# An antibody against a bacterial dihydroorotate dehydrogenase

An arginine on a loop of this bacterial dihydroorotate dehydrogenase marked a site where charged and aromatic side chains lay close together. The binder was an antibody Fv. Every structure, gain, loss and tie described here was computed rather than measured.

Target: MTDERTKMNATIYKIVPALLWQEARRAGQFAGAPIDLADGFIHFSTHDQVAETAARHFEGQTDLLLVAVDADALGDKLVYEPSRGGALFPHLYAPLTLDAVRWEKPLPLGADGKHIFPELAP

Starting binder: VH: EVQLVQSGAEVKKPGESLKISCKASGYSFTSYLIGWVRQMPGKGLEWMGIIYPRLSVIRYSPSFQGQVTISADKSISTAYLQWSSLKASDTAMYYCARIEHEDKEYDYWGQGTLVTVSS VL: DIQMTQSPSSLSASVGDRVTITCQASQDISKFLNWYQQKPGKAPKLLIYDASKLQTGVPSRFSGSGSGTDFTLTISSLQPEDIATYYCQQSVGLYDATFGQGTKVEIK

Backbone model:
Amino acid sequence: MTDERTKMNATIYKIVPALLWQEARRAGQFAGAPIDLADGFIHFSTHDQVAETAARHFEGQTDLLLVAVDADALGDKLVYEPSRGGALFPHLYAPLTLDAVRWEKPLPLGADGKHIFPELAP
Amino acid sequence: EVQLVQSGAEVKKPGESLKISCKASGYSFTSYLIGWVRQMPGKGLEWMGIIYPRLSVIRYSPSFQGQVTISADKSISTAYLQWSSLKASDTAMYYCARIEHEDKEYDYWGQGTLVTVSS
Amino acid sequence: DIQMTQSPSSLSASVGDRVTITCQASQDISKFLNWYQQKPGKAPKLLIYDASKLQTGVPSRFSGSGSGTDFTLTISSLQPEDIATYYCQQSVGLYDATFGQGTKVEIK
Repeated sequence: MTDERTKMNATIYKIVPALLWQEARRAGQFAGAPIDLADGFIHFSTHDQVAETAARHFEGQTDLLLVAVDADALGDKLVYEPSRGGALFPHLYAPLTLDAVRWEKPLPLGADGKHIFPELAP
Repeated sequence: EVQLVQSGAEVKKPGESLKISCKASGYSFTSYLIGWVRQMPGKGLEWMGIIYPRLSVIRYSPSFQGQVTISADKSISTAYLQWSSLKASDTAMYYCARIEHEDKEYDYWGQGTLVTVSS
Repeated sequence: DIQMTQSPSSLSASVGDRVTITCQASQDISKFLNWYQQKPGKAPKLLIYDASKLQTGVPSRFSGSGSGTDFTLTISSLQPEDIATYYCQQSVGLYDATFGQGTKVEIK
């Protein structure tokens, strides 16, 4: 069978408003941001995609968290799907259970208006 | 190399059924969405609905909900648009187009299927 | 639903003229707007994505700008092959795409 590599990275990342993430922690799972709910899956980024995600979708926003997620813990509902140019993006077709979260860290704006990322794992 | 090839023009009478097709090639059919777009004579583009073949998820524009059926056959990489009972007002050009999940642009379009409904 | 309103509905211009087409969204859509060209008798073709980025193979005389609610497609020097109808389309969500009503461009 033509192999689809549904789990290419050990860690994947979600940028999320801190208040929305607090709601997820109270609920015991993250069901998705408004765009995730509208699209029917939770959008994630790999380590080499997440800076562009921040620039494209979160420009100028404050009070964000970067949530690192164990891709292997998500099972077969995590699917890598192509975008423009063929790059594969991780999409989760289920709620994110909190036991898959490796860490959550602030994602602040720097003086140049770009977000400041912590060390990212591939 | 990506191609969407639609079935040929149709001339039908009111009340008849019709199923038109959109065959995809040059990419993984189940990895992208297919949208259907209507263009009435001399009018603009109206999205009708979208199917994601991997999950068989179908969403219709409110204007077309209950008016048409969208489906796909993954084994032959083909999407379908279907009417159970055509009306004269269904006379239009119908396009299929590929949509990708992140940027959501309609990047490749079929050549169109002209459907003419007249007595 | 996000409504997209284009103006003008049609225009005539001479070869070499600068042509400007506008598109207004009913709510803030950031830069998530695409432009399509439909030549007579042909399927639509993607010209511009993300408001301002040129699709491969599109001549550099085409450009897009704007964000939020107001967007512009510009043809810097109109050519005879640019006779077409141009459509904007918001791309915020997968399942709620909407097109503007179109702008027909003719050569006078």

Numbering runs sequentially along each chain. Binder residues are labelled heavy or light, and unlabelled residues belong to the target. Each variant was made from, and compared with, the reference: the best design so far.

## The heavy loops around Glu81 and Pro82

The first mutation, heavy histidine 101 to tyrosine, replaced a CDR-H3 ring that lay against Phe41, Glu81 and His91. It greatly impaired predicted binding. The tyrosine kept those neighbours and hydrogen-bonded to Glu81, so the contacts did not explain the loss, though the larger ring may have fitted poorly.

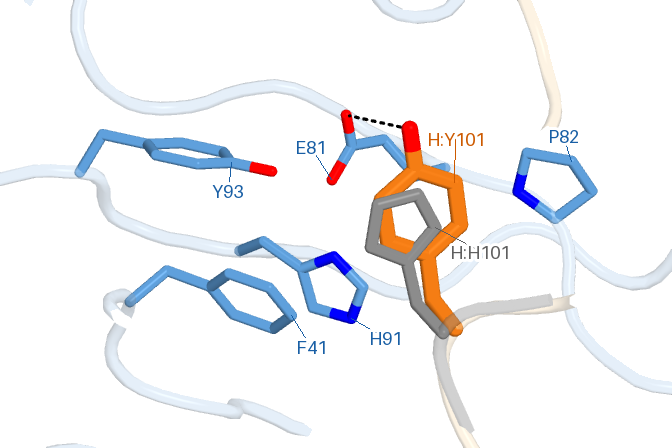
Heavy histidine 101 to tyrosine near Phe41, Glu81 and His91, with the old side chain gray, the new one orange and target residues blue. Throughout, dashed lines are the polar contacts of just the one model drawn; the text follows the consensus of the predictions, so the two can differ.

The next variant combined heavy tyrosine 32 to valine, heavy tyrosine 52 to histidine and light lysine 31 to aspartate. The old residues touched, respectively, Pro82, both Glu81 and Tyr93, and Arg56. Modelled association was strongly disfavored. Heavy His52 traded a hydrogen bond with Glu81 for one with Tyr93, and light Asp31 paired with Arg56. Heavy Val32 lost Pro82, one possible cause.

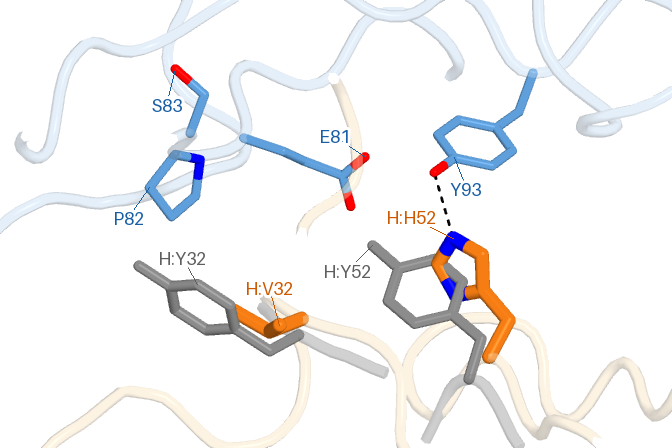
Heavy tyrosine 52 to histidine and tyrosine 32 to valine, with Glu81, Pro82 and Tyr93.

Heavy serine 31 to glycine removed a small CDR-H1 side chain resting on Pro82. The predicted interaction was weaker than the reference's. Glycine only grazed the proline, suggesting that even this modest packing mattered.

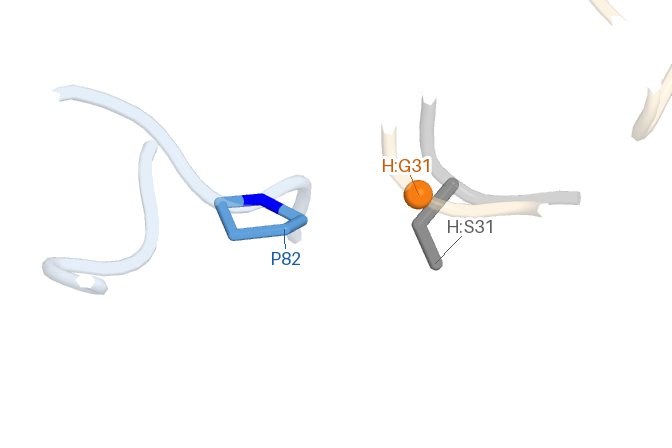
Heavy serine 31 to glycine beside Pro82.

Heavy tyrosine 52 to asparagine, histidine 101 to threonine and glutamate 105 to aspartate came together. The tyrosine had contacted Glu81 and Tyr93, the histidine Phe41, Glu81 and His91, and the glutamate Arg84. The computed verdict was a large improvement, making this the reference. Heavy Asp105 kept the salt bridge, while heavy Asn52 and Thr101 only brushed the target. Smaller side chains may have eased crowding, but no mutation could be credited alone.

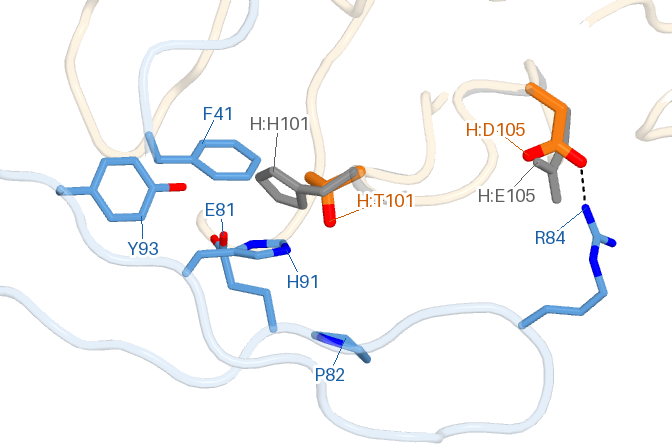
Heavy histidine 101 to threonine and glutamate 105 to aspartate, with Phe41, Glu81, Arg84 and His91.

## The CDR1 loops of both chains

Heavy threonine 30 to lysine and heavy arginine 59 to glycine altered marginal contacts with Glu81 and Ala38, while light phenylalanine 32 to tyrosine altered a ring against Arg56 and His57. Together they had little effect on predicted binding, and the reference stayed. The heavy positions remained peripheral. Light Tyr32 hydrogen-bonded to His57, but light residues 31 and 32 stopped packing on Arg56, perhaps an even exchange.

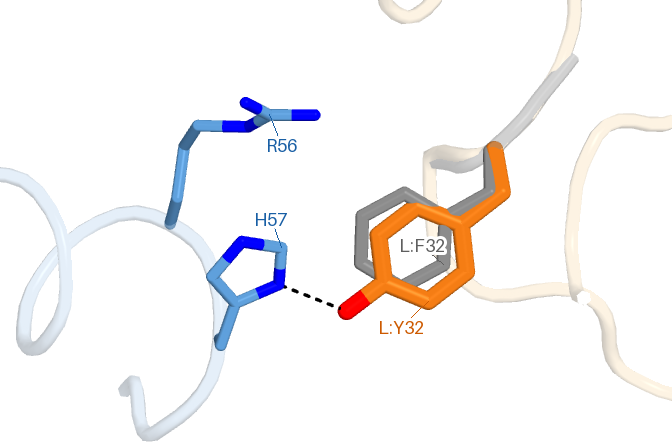
Light phenylalanine 32 to tyrosine beside Arg56 and His57.

Light lysine 31 to leucine replaced a side chain lying along Arg56. Association was predicted to be less favorable than for the reference. Leucine made no lasting contact, so lysine's reach may have been useful despite its positive charge.

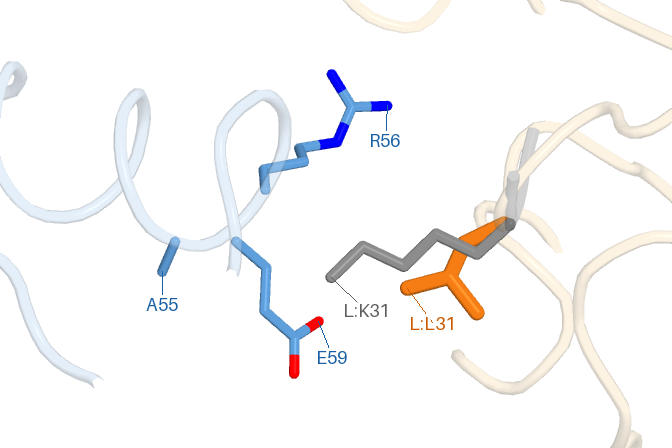
Light lysine 31 to leucine near Ala55, Arg56 and Glu59.

Heavy serine 31 to lysine lengthened the residue on Pro82. The modelled interaction was much weaker. Lysine reached Glu81 as well, without a salt bridge, and contacts shifted elsewhere: among other changes, the light chain lost packing on His57 and a backbone hydrogen bond to Asp39. The long side chain probably disturbed the overall fit.

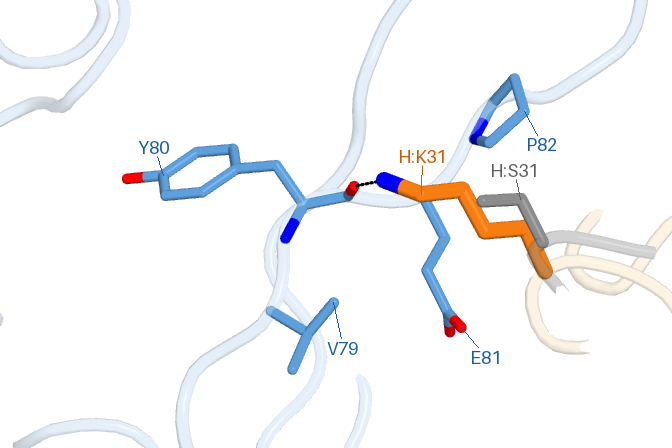
Heavy serine 31 to lysine beside Glu81 and Pro82.

## The acidic residues of CDR-H3

Heavy glutamate 100 to aspartate shortened a residue that skimmed Ser83 and Arg84. The prediction was an improvement, and the mutation joined the reference. Aspartate settled against Ser83 and neighbouring heavy Thr101 against Phe41, suggesting that the shorter acid let the loop sit more snugly.

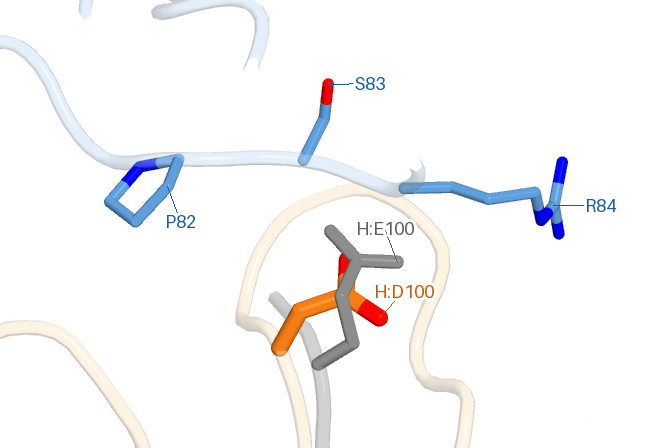
Heavy glutamate 100 to aspartate near Pro82, Ser83 and Arg84.

Heavy glycine 26 to leucine, away from the target, accompanied heavy aspartate 103 to tryptophan and aspartate 105 to tyrosine. Both acids formed salt bridges with Arg84, and heavy Asp103 also held its backbone and paired with Arg56. These mutations sharply impaired predicted binding. Tryptophan lay against Glu52 and Arg56, tyrosine hardly reached Arg84, and leucine touched nothing. Aromatic packing apparently could not replace charge pairing.

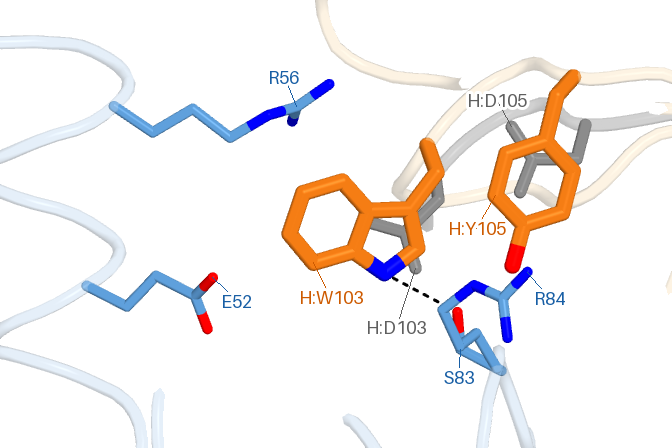
Heavy aspartate 103 to tryptophan and aspartate 105 to tyrosine, with Glu52, Arg56 and Arg84.

## The rim and the Asp39 helix

Heavy serine 28 to aspartate, heavy threonine 30 to serine and light tyrosine 95 to proline changed, respectively, a residue without contacts, one grazing Glu81 and one packed on Asp39. Computed association was on par with the reference, which was kept. Light Pro95 and Leu94 lost Asp39, while heavy Asn52 gained hydrogen bonds to its backbone and to Tyr93, possibly compensating.

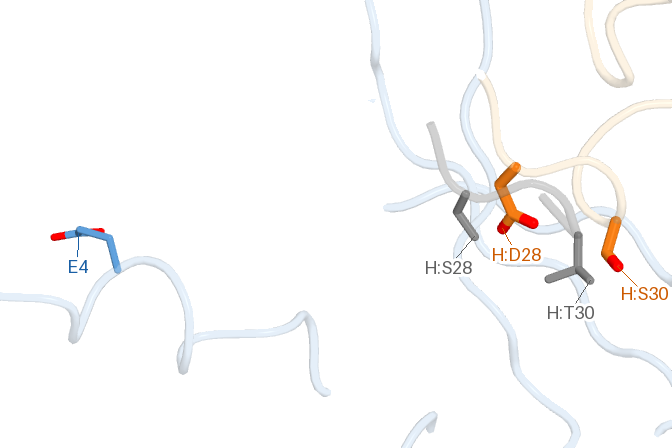
Heavy threonine 30 to serine and serine 28 to aspartate, with Glu4.

Heavy valine 57 to isoleucine and light lysine 53 to serine, both out of contact, came with light glycine 93 to tyrosine, at a CDR-L3 position just touching Ile35 and Asp39. The predicted interaction was stronger, and all three were carried forward. Only the tyrosine engaged the target, covering Ile35 and Ala38. That nonpolar packing was the likeliest contributor, though it was not tested alone.

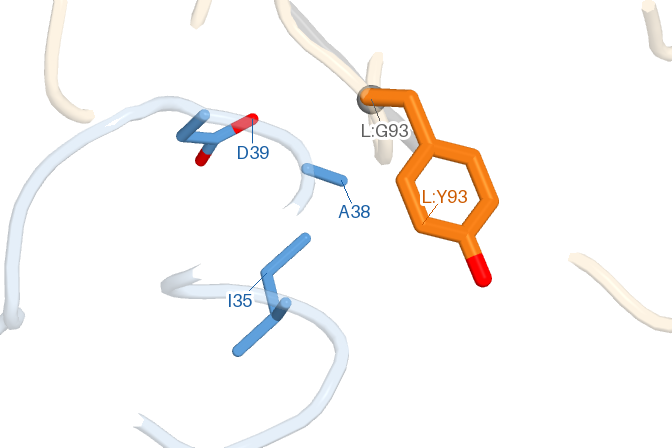
Light glycine 93 to tyrosine beside Ile35, Ala38 and Asp39.

Heavy asparagine 52 to leucine, at the edge of Tyr93, was combined with heavy threonine 101 to histidine and light tyrosine 93 to glycine. The threonine by now packed on Phe41 and hydrogen-bonded to Glu81 and His91, and the tyrosine covered Ile35 and Ala38. The computed verdict was impairment. Leucine packed on Tyr93, but histidine lacked the bond to His91 and glycine uncovered the helix; either loss could have contributed.

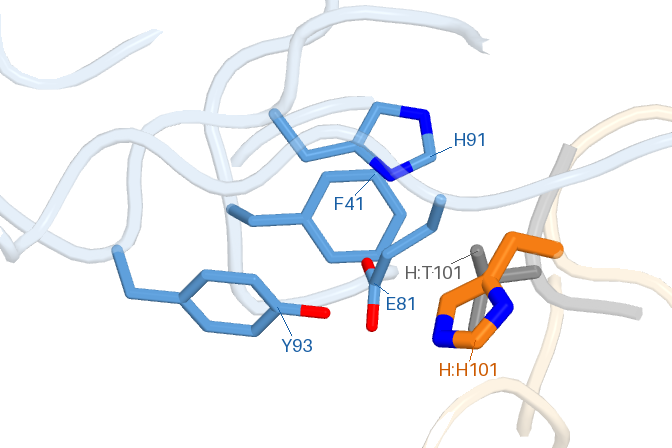
Heavy threonine 101 to histidine among Phe41, Glu81 and His91.

## The arginine pair and the histidines

Heavy serine 31 to glycine, on Pro82, and heavy arginine 59 to tyrosine, near Ala38 and Gly40, joined light aspartate 50 to arginine, at a CDR-L2 acid bridging Arg56 and Arg84. Predicted binding was severely impaired. Both new heavy residues made only faint contact, and heavy Thr101 lost its hydrogen bonds. Light Arg50 put positive charge beside both arginines, so repulsion probably added to the cost already seen for glycine.

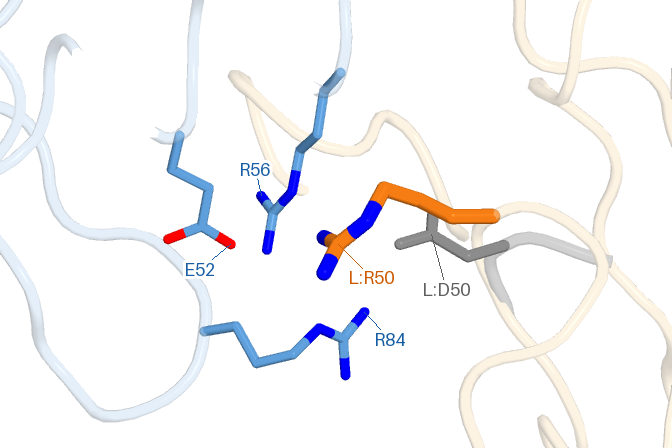
Light aspartate 50 to arginine near Glu52, Arg56 and Arg84.

Heavy arginine 54 to methionine, on Val79, came with heavy glutamate 102 to tyrosine and light lysine 31 to aspartate. The glutamate hydrogen-bonded to His43 and His91, and the lysine sat near the like charge of Arg56. Modelled association was disfavored. Methionine added packing on Tyr93, and aspartate found no partner. Tyrosine kept the glutamate's packing on Ser83 and Phe89 but lost the bonds to both histidines, a plausible cause.

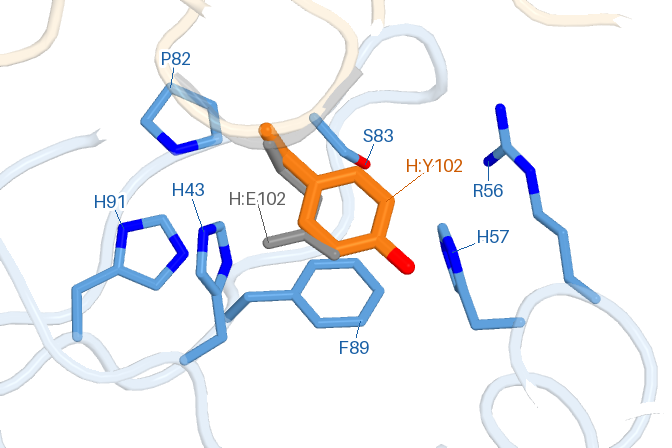
Heavy glutamate 102 to tyrosine among His43, Ser83, Phe89 and His91.

## CDR-L3 and its surroundings

Light tyrosine 95 to tryptophan enlarged the ring against Asp39. The predicted interaction roughly matched that of the reference, which remained in place. Tryptophan kept the packing and hydrogen-bonded to the Asp39 backbone, suggesting a tolerant position where an extra bond added little.

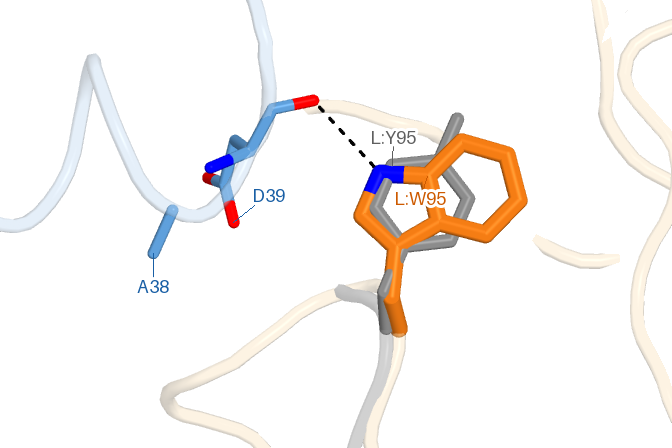
Light tyrosine 95 to tryptophan beside Ala38 and Asp39.

Heavy arginine 54 to valine, light aspartate 50 to glutamine and light tyrosine 95 to asparagine replaced the partners of Val79, the arginine pair and Asp39, respectively. The computed verdict was a large impairment. Valine left Val79, asparagine shifted to Ala38, and CDR-H3 lost hydrogen bonds. Neutral glutamine formed no salt bridges, which again pointed to a need for an acid at light 50.

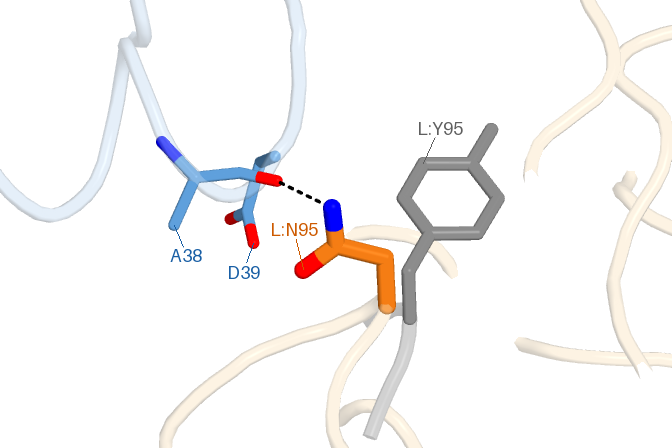
Light tyrosine 95 to asparagine beside Ala38 and Asp39.

## What the site asks of a binder

The best design carried heavy Asn52, Ile57, Asp100, Thr101 and Asp105 with light Ser53 and Tyr93. It was predicted to bind far better than the start, with a confidently modelled interface.

Final binder: VH: EVQLVQSGAEVKKPGESLKISCKASGYSFTSYLIGWVRQMPGKGLEWMGIINPRLSIIRYSPSFQGQVTISADKSISTAYLQWSSLKASDTAMYYCARIDTEDKDYDYWGQGTLVTVSS VL: DIQMTQSPSSLSASVGDRVTITCQASQDISKFLNWYQQKPGKAPKLLIYDASSLQTGVPSRFSGSGSGTDFTLTISSLQPEDIATYYCQQSVYLYDATFGQGTKVEIK

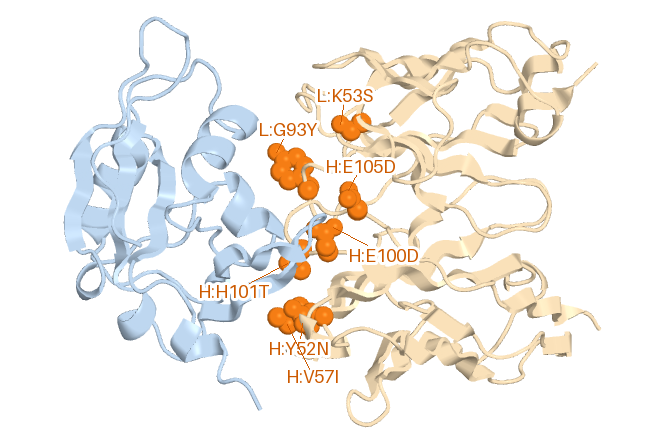
The final complex, with the target pale blue, the binder pale orange and side chains differing from the start as orange spheres.

The predictions favor acids at heavy 103, heavy 105 and light 50 facing Arg56 and Arg84, glutamate at heavy 102 for His43 and His91, and a retained heavy Lys104 opposite Asp39. They favor compact polar residues at heavy 31, 52, 100 and 101, lysine at light 31, and aromatic rings at heavy 32 on Pro82 and light 93 on Ile35 and Ala38. Light 95 and heavy 30 appear tolerant. Many of these preferences rest on combined mutations and remain inferences.

The predictions argue against tyrosine at heavy 101, glycine or lysine at heavy 31, leucine at light 31, and giving up the acids that meet the arginines and histidines.